The binder covered a mostly helical face of its target, along with neighbouring loops and a short strand, where acidic side chains lay among nonpolar ones. The target was a bacterial transcriptional regulator, the AbiEi antitoxin of a type IV toxin-antitoxin system, and the binder was an antibody Fv. All structures and effects on binding described here were computed, and none was measured.

Target sequence: MLYTYEDAVTKFGSKYLLKKAVGEGDLFQQEKGVYSDTKYVPTLQIISMKYPKAVFTMDSAFYYHGLTDVIPEKYCIATDRDAAKICKKNIIQIFENKNLLNLGVEQMEREGCVINIYSKERMLVELLRRKSKLPFDYYKEILLNYRDMIHDLDIPLIQDYAYEVPKTSMIMELLQLEVL

Starting design: VH: QVQLQQSDAELVKPGASVKISCKASGYDFEEPSMHWAKQKPEQGLEWIGYILLLWDLTKYNEKFKGKATLTADKSSSTAYMQLNSLTSEDSAVYFCKRGRIHHWGQGTTLTVSS VL: DIQMTQSPASLSVSVGETVTITCRASENINNRVAWYQQKQGKSPQLLVYAASNLADGVPSRFSGSGSGTQYSLKINSLQSEDFGSYYCQHNYKQMLTFGGGTRLEIK

Here is the predicted structure of the unmutated complex.
């Protein structure tokens, strides 16, 4: 079980007793402000606990959906444009407009927790929208995997998402020329 | 503003075909999908399929492949559903529906009787 | 295919009571659930979309909730105009599947 600093202090009664419990192996400090009953906790669970409103996107979402075999070196999450900056070496934070943050969000069970992640339909729109910022071979690999599964996806919904995000005309043209 | 006007009730004989129309107004007819659903008396709703003119796509519920054919006429903003080889099991109210969860037509009652 | 099991099939209740109608999906449908009301002889009318969002013009006595595989429509303080049939519908994985419906009768 994971605890915030505040929850851990409450559980043990004081800052002193919390420090003592960690020193005696009764509780494990995973990082600053994060404590656990077990020594080993998947990093994904820690991120999900610390950033419960964040949505997994880009490299993480492509990999978790099976659209690439490239294992991401960092966790890619989208947050509200007004959210605090995350200064962690293993996290890439993408700021998203408030009205777009929850567009196409679904839940996925992974590594013993439930994460918020953009659907395959939303991620196709993100792939096309960000084409110019992705390495060519990486973009083409993911695009080809989408082409193989496009008829299993909700095409009217992909179109709806394309109309909701910036660069609609470019996305619709790329859908026509490269995917459909 | 959005209106979906379906054709009048039909009484047809078994083995015949029928074509039900759905005239759309108040929006860009080609952009959203047009769906069709079937409702038998005192029973639930069944999705038949959709047509999406923007991408020239037609998708059917497997149960209705071969039974239903979805078409549309851009110039008249009218969607059509043709039902073939009619039997009494095809007697139902048929609805057109814009998009995935929004506006519905008023329904067209089809009666298949000898 | 994702199945929607709606319950109860029918319900007879008095004006002023609170009613809950449920839908169970055979797998996680990620809140892609709509609820419709259908009066006899009429087309369905949207009540709730995306599991919990009330459609425009729908009275606040209606509410939707749920996640994963379990979803509910709640009607507080039932009014006489609320009788009719109610349907849940998922729109997940390019399928539009309706629940079997609930006929709500007012005593």
């Amino acid at each position: 079980m994971l605890y915030t600093y505040e929850d851990a202090v409450t559980k043990f009664g004081s800052k002193y007793l919390l420090k003592k419990a960690v020193g005696e192996g009764d509780l494990f400090q995973q990082e600053k402000g994060v404590y656990s009953d077990t020594k080993y906790v998947p990093t994904l669970q820690i991120i999900s606990m610390k950033y419960p409103k964040a949505v997994f996107t880009m490299d993480s979402a492509f990999y978790y959906h099976g659209l690439t075999d490239v294992i991401p070196e960092k966790y890619c999450i989208a947050t509200d444009r007004d959210a605090a900056k995350i200064c962690k070496k293993n996290i890439i934070q993408i700021f998203e407009n408030k009205n777009l943050l929850n567009l196409g969000v679904e839940q996925m069970e992974r590594e013993g927790c439930v994460i918020n992640i953009y659907s395959k339909e939303r991620m196709l729109v993100e792939l096309l929208r960000r084409k110019s910022k992705l390495p060519f071979d990486y973009y083409k690999e993911i695009l080809l995997n989408y082409r193989d599964m496009i008829h299993d996806l909700d095409i009217p919904l992909i179109q709806d998402y394309a109309y909701e995000v910036p660069k609609t005309s470019m996305i619709m043209e790329l859908l026509q020329l490269e995917v459909l | 503003q959005v209106q979906l006007q379906q054709s009048d009730a039909e009484l047809v004989k078994p083995g015949a075909s029928v074509k039900i129309s759905c005239k759309a107004s108040g929006y860009d007819f080609e952009e959203p999908s047009m769906h069709w659903a079937k409702q038998k008396p005192e029973q639930g709703l069944e999705w038949i399929g959709y047509i999406l003119l923007l991408w020239d796509l037609t998708k059917y519920n497997e149960k209705f492949k071969g039974k239903a054919t979805l078409t549309a006429d851009k110039s008249s903003s009218t969607a059509y559903m043709q039902l073939n080889s009619l039997t009494s099991e095809d007697s139902a109210v048929y609805f057109c529906k814009r998009g995935r969860i929004h506006h519905w037509g008023q329904g067209t009652t089809l009666t298949v009787s000898s | 295919d994702i199945q929607m099991t709606q319950s109860p099939a029918s319900l007879s209740v008095s004006v002023g009571e609170t009613v809950t109608i449920t839908c169970r999906a055979s797998e996680n449908i990620n809140n892609r659930v709509a609820w419709y009301q259908q009066k006899q002889g009429k087309s369905p009318q949207l009540l709730v979309y995306a599991a919990s969002n009330l459609a425009d013009g729908v009275p606040s006595r209606f509410s939707g909730s749920g996640s994963g595989t379990q979803y509910s429509l709640k009607i507080n303080s039932l009014q006489s105009e609320d009788f009719g049939s109610y349907y849940c519908q998922h729109n997940y994985k390019q399928m539009l599947t309706f629940g079997g419906g609930t006929r709500l009768e007012i005593k």

Antibody residues are marked HC (heavy chain) or LC (light chain) and numbered sequentially along each chain. Unmarked residues belong to the target.

At the start, HC Ser33, Tyr50 and Leu52 gathered around the target's Pro156, while HC Trp55 lay against a nonpolar patch that included Ile155, Met172 and Leu180. HC Arg100 formed a salt bridge with Asp154, and LC Asn30 reached the strand at Glu106.

## Mutant 1: HC P32H

HC P32H gave higher predicted affinity than the starting design and was carried forward. In CDR-H1, the proline had only grazed Gln159, and the histidine was similarly marginal against Gln159 and Asp160. Nearby, HC Leu52 gained packing against Ile155, HC Glu31 traded its hydrogen bond to Tyr163 for packing, and HC Trp55 lost its hydrogen bond to Gln159. Removing the proline may have let the loop settle differently, since the histidine's own contacts explained little.

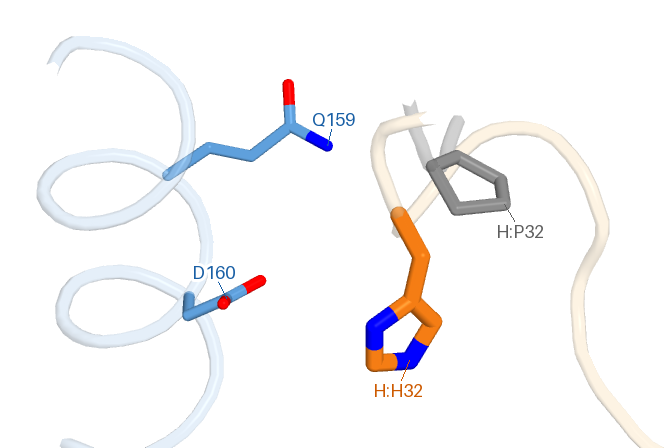
HC P32H beside Gln159 and Asp160, with the old side chain in gray, the new one in orange and target residues in blue. The close-ups each come from a single predicted structure, whose polar contacts are dashed; a bond that most other predictions lack is treated as absent in the text.

## Mutant 2: HC Y50P

Relative to the best design so far, HC Y50P made the predicted interaction much weaker. The CDR-H2 tyrosine had rested against Pro156, and the mutant could not be placed reliably on the target. Aromatic rings stack well on proline, so losing that ring probably mattered, although the new proline could also have distorted the antibody's backbone.

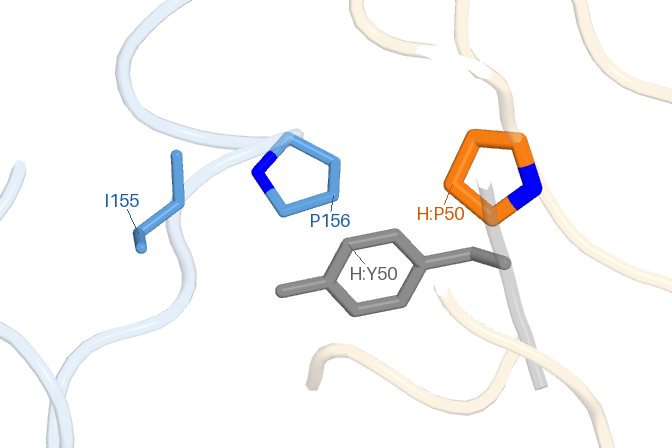
HC Y50P with the target's Ile155 and Pro156.

## Mutant 3: HC E30L + R100L

With HC E30L + R100L, the binder was expected to bind about as well as before, and the pair was not kept. In CDR-H3, HC Arg100 had lain along Asp154, Pro156 and Leu157, whereas leucine lost the salt bridge and only brushed Asp154. Meanwhile, position 30 in CDR-H1 went from slight contact with Gln159 to a backbone hydrogen bond, and LC Asn91 picked up a hydrogen bond to Asp154. These gains may have offset the loss.

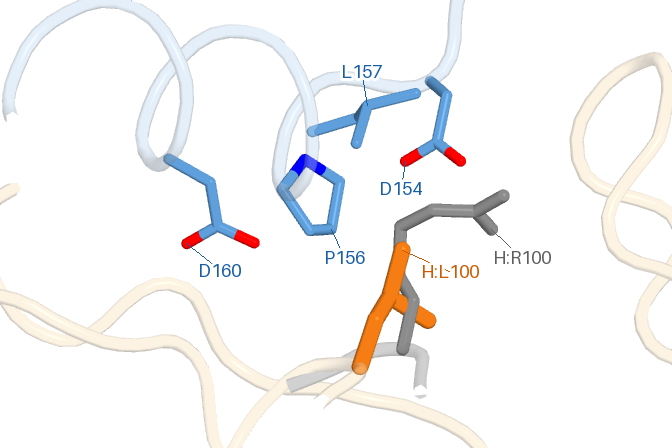
HC R100L near Asp154, Pro156, Leu157 and Asp160.

## Mutant 4: HC L54F + LC R32A

Once HC L54F + LC R32A was introduced, the binder was modelled as neither tighter nor weaker, so both edits were dropped. HC position 54, in CDR-H2, switched its packing from Tyr163 to Met172, and HC Trp55 gained a hydrogen bond to the Met172 backbone. In CDR-L1, the alanine gave up the arginine's salt bridges to Glu106 and Glu121. Either those bridges were worth little, as is common for exposed ones, or the heavy chain compensated.

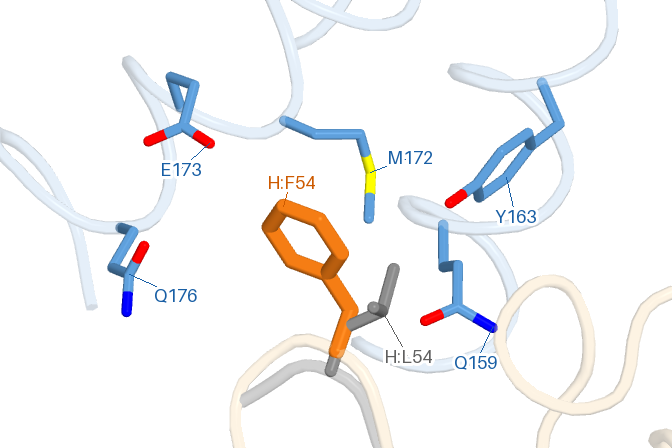
HC L54F among Gln159, Tyr163, Met172, Glu173 and Gln176.

## Mutant 5: HC R100F + LC N30K

With HC R100F + LC N30K introduced, predicted affinity held steady, and the best design so far stayed. HC Phe100 kept the packing against Leu157 and hydrogen-bonded to Asp160 through its backbone, but no longer engaged Asp154 or Pro156. LC Lys30 still leaned on Glu106, exchanging the asparagine's hydrogen bond there for a backbone pairing with Gln107. Despite its charge, the lysine formed no salt bridge.

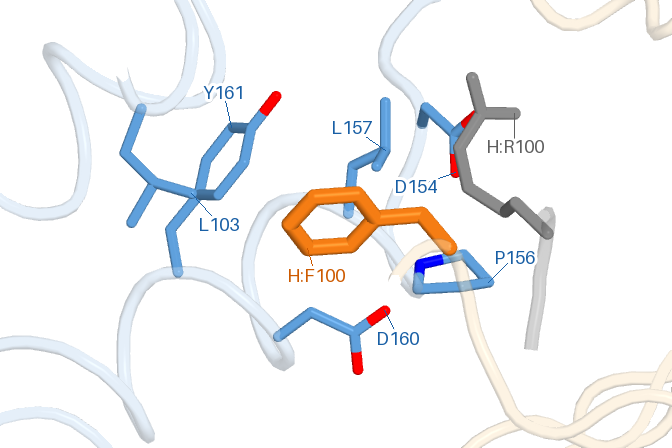
HC R100F with Leu103, Asp154, Pro156, Leu157, Asp160 and Tyr161.

## Mutant 6: HC E31S + Y50R

HC E31S + Y50R had far lower predicted affinity than the best design so far. HC Glu31 had touched Tyr163 and made a backbone hydrogen bond to Gln159, while HC Tyr50 had covered Pro156. No trustworthy arrangement of the complex emerged. A second large loss on replacing this tyrosine suggested that its ring mattered, though the serine could have contributed.

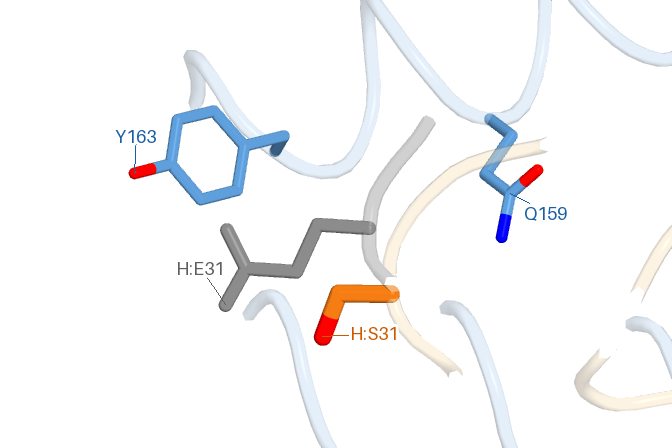
HC E31S next to Gln159 and Tyr163.

## Mutant 7: HC E31F + R100Y

HC E31F + R100Y strengthened the predicted interaction, and this mutant became the best design so far. HC Tyr100 preserved the arginine's packing along Asp154, Pro156 and Leu157, with a hydrogen bond to Asp154 in place of the salt bridge. Its hydroxyl offered a polar partner that leucine and phenylalanine had lacked.

HC Phe31 lay against Tyr163, without the former backbone bond to Gln159, and HC Asp28 and His32 also closed in on that tyrosine. Both new rings plausibly helped, but neither edit was tested alone.

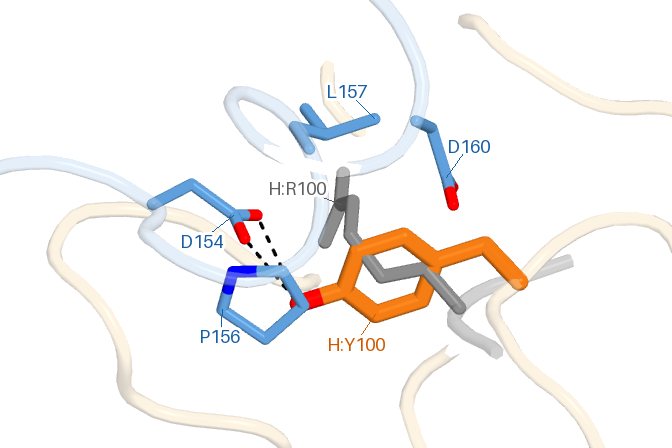
HC R100Y alongside Asp154, Pro156, Leu157 and Asp160.

## Mutant 8: HC L57D

With HC L57D, the binder was predicted to hold the target more tightly, and the edit was kept. The CDR-H2 leucine had touched Leu180, while the aspartate found no lasting partner. However, the binder shifted on the target. HC Phe31 moved from Tyr163 to Met172 and regained the backbone hydrogen bond to Gln159, HC Leu54 met Gln176, and HC Asp28 let go of Tyr163. The benefit probably came from this repositioning, though the contacts did not show why aspartate prompted it.

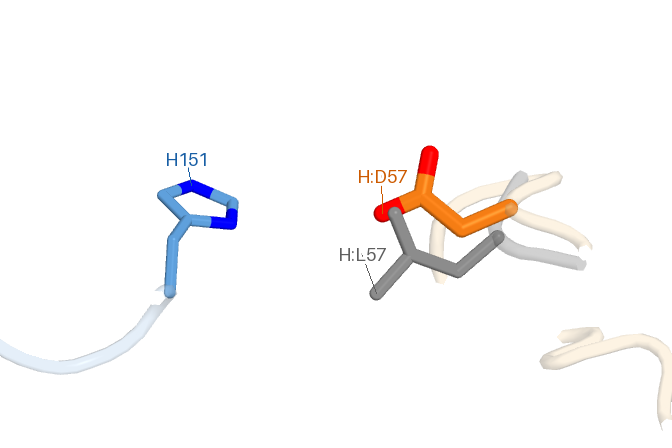
HC L57D near His151, with the old binder laid onto the new pose.

## Mutant 9: HC D28I + E30T

Once HC D28I + E30T was introduced, the computed binding became tighter, and both CDR-H1 edits were carried forward. Position 28 had no stable target contact before or after. HC Glu30 had only skimmed Gln159, whereas the shorter threonine hydrogen-bonded to Gln176. HC Phe31 also settled against Gln176, and LC Arg32 against Gly104. The new bond was one possible explanation, but removing two negative charges near an acidic surface could also have helped.

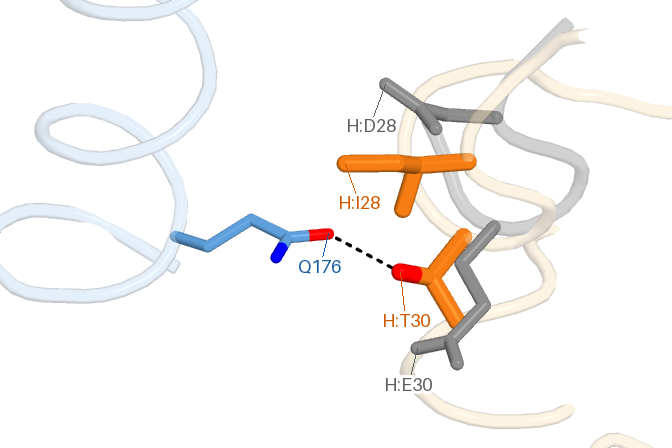
HC E30T and D28I, shown with the target's Gln176.

## Mutant 10: LC L54D

With LC L54D introduced, modelled affinity was essentially unchanged, and the edit was not retained. Leucine and aspartate alike made only glancing contact with Asn99, so this CDR-L2 position seemed too peripheral for its chemistry to matter much.

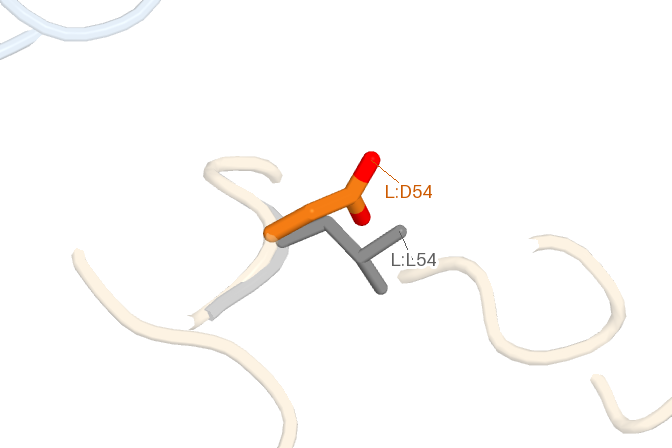
LC L54D, with no target residue close enough to be drawn.

## Mutant 11: HC S33H + H103Y

HC S33H + H103Y had lower predicted affinity than the best design so far and was discarded. HC His33 kept the serine's packing on Pro156 and backbone bond to Gln159. In CDR-H3, position 103 went from scarcely reaching Tyr163 to packing and hydrogen bonding with it. Yet HC Thr30 lost its bond to Gln176, HC Leu52 came off Pro156, and HC His102 stopped packing against Asp160. The larger side chains may have pushed established contacts apart, though neither could be singled out.

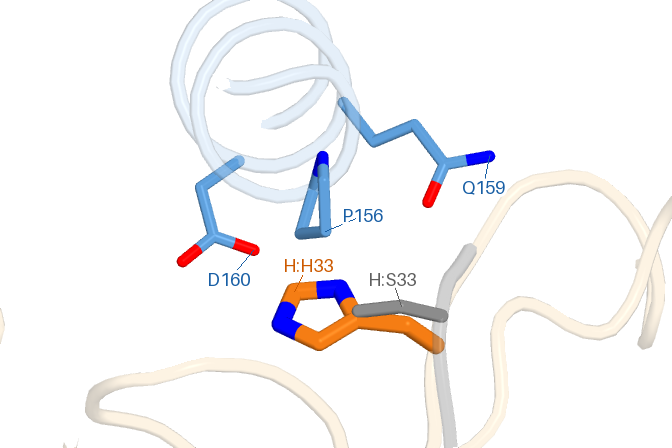
HC S33H beside Pro156, Gln159 and Asp160.

## Mutant 12: HC F31G + LC R32S

HC F31G + LC R32S greatly weakened the predicted interaction and was also set aside. HC Phe31 had packed against Met172 and Gln176 and bonded to Gln159 through its backbone. Glycine left only faint contact, and the bond from HC Thr30 to Gln176 disappeared too. LC Ser32 lost the arginine's packing on Gly104, hydrogen bond to the Val105 backbone and salt bridge with Glu106.

Since mutant 4 had tolerated losing this arginine, the phenylalanine was the likelier cause. That comparison was imperfect, because mutant 4 carried another edit and preceded the shift in pose.

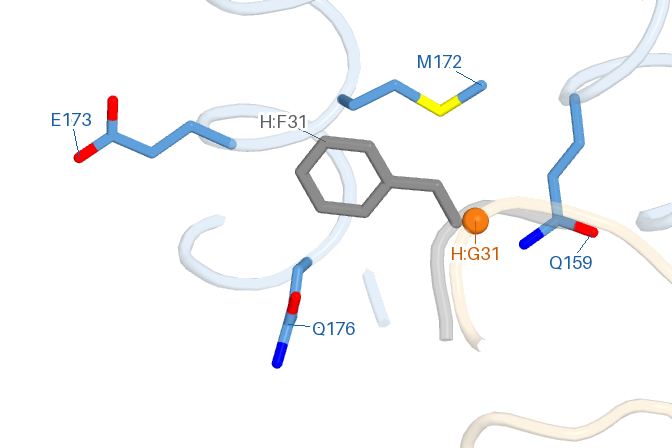
HC F31G facing Gln159, Met172, Glu173 and Gln176.

## Mutant 13: HC W55V + LC S52T

With HC W55V + LC S52T, the binder was expected to bind much as before, and the pair was not adopted. The CDR-H2 tryptophan had spanned His151, Ile155 and Leu180, while valine reached only Leu180. HC Thr30 and Phe31 also lost their hold on Gln176. In CDR-L2, threonine turned the serine's slight contact with Asn102 into a hydrogen bond. That may have compensated, or the tryptophan may have mattered less than its size suggested.

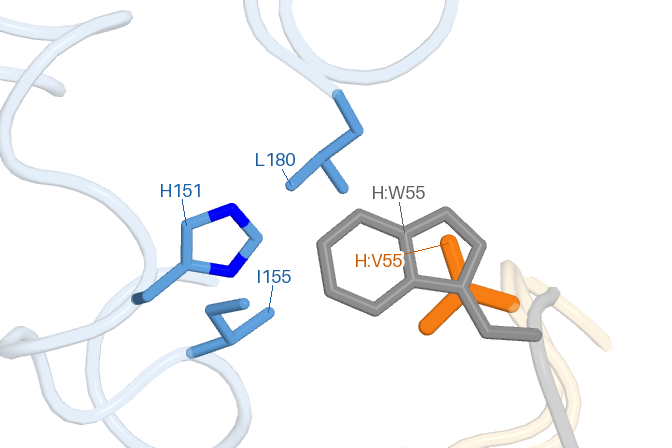
HC W55V with His151, Ile155 and Leu180.

## Mutant 14: HC T30I + LC S52R

Once HC T30I + LC S52R was introduced, predicted binding was neither tighter nor weaker, and the best design so far stood. HC Ile30, lacking a hydroxyl, lost the hydrogen bond to Gln176 and only brushed that residue and Gln159. HC Phe31 also slipped off Gln176, while LC Arg52 packed against Asn102 where serine had hardly reached. The threonine's bond therefore looked dispensable, at least alongside this light-chain edit.

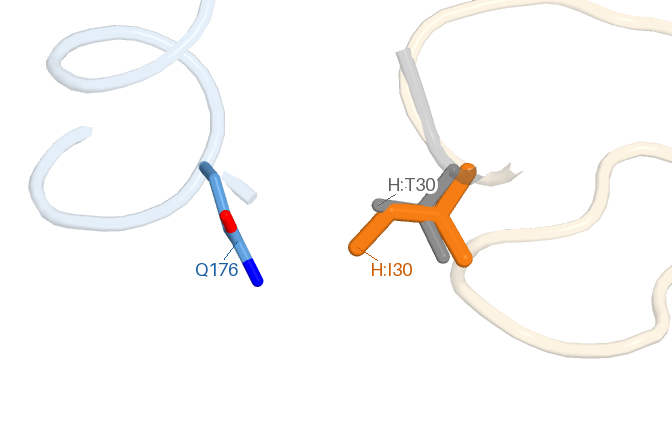
HC T30I next to Gln176.

## What the predictions favor

The best design overall was mutant 9, carrying HC D28I + E30T + E31F + P32H + L57D + R100Y. Its interface was modelled with confidence, and its predicted binding was far better than that of the starting design.

Final design: VH: QVQLQQSDAELVKPGASVKISCKASGYIFTFHSMHWAKQKPEQGLEWIGYILLLWDDTKYNEKFKGKATLTADKSSSTAYMQLNSLTSEDSAVYFCKRGYIHHWGQGTTLTVSS VL: DIQMTQSPASLSVSVGETVTITCRASENINNRVAWYQQKQGKSPQLLVYAASNLADGVPSRFSGSGSGTQYSLKINSLQSEDFGSYYCQHNYKQMLTFGGGTRLEIK

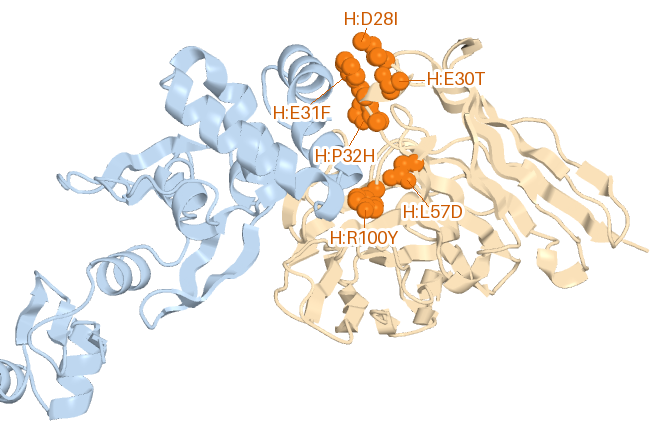
The whole final complex, with the target in pale blue, the binder in pale orange and the side chains that differ from the start as orange spheres.

The predictions favored aromatic side chains around the target's Asp154 to Gln176 surface: HC Tyr50 over Pro156, HC Phe31 against Met172 and Gln176, and HC Tyr100 along Pro156 and Leu157 with a hydrogen bond to Asp154. The evidence for the last two came from paired edits. They also favored histidine over proline at HC 32, aspartate over leucine at HC 57, and uncharged residues at HC 28 and 30 as a pair.

The light chain added contacts around Asn99 to Glu106, where LC Arg32 complemented the acidic strand, while LC 52 and 54 appeared permissive. The changes to avoid were replacing HC Tyr50, stripping the side chains from HC 31 and LC 32 together, and enlarging HC 33 and 103 together. A small serine at HC 33 remained the safer choice beside Pro156.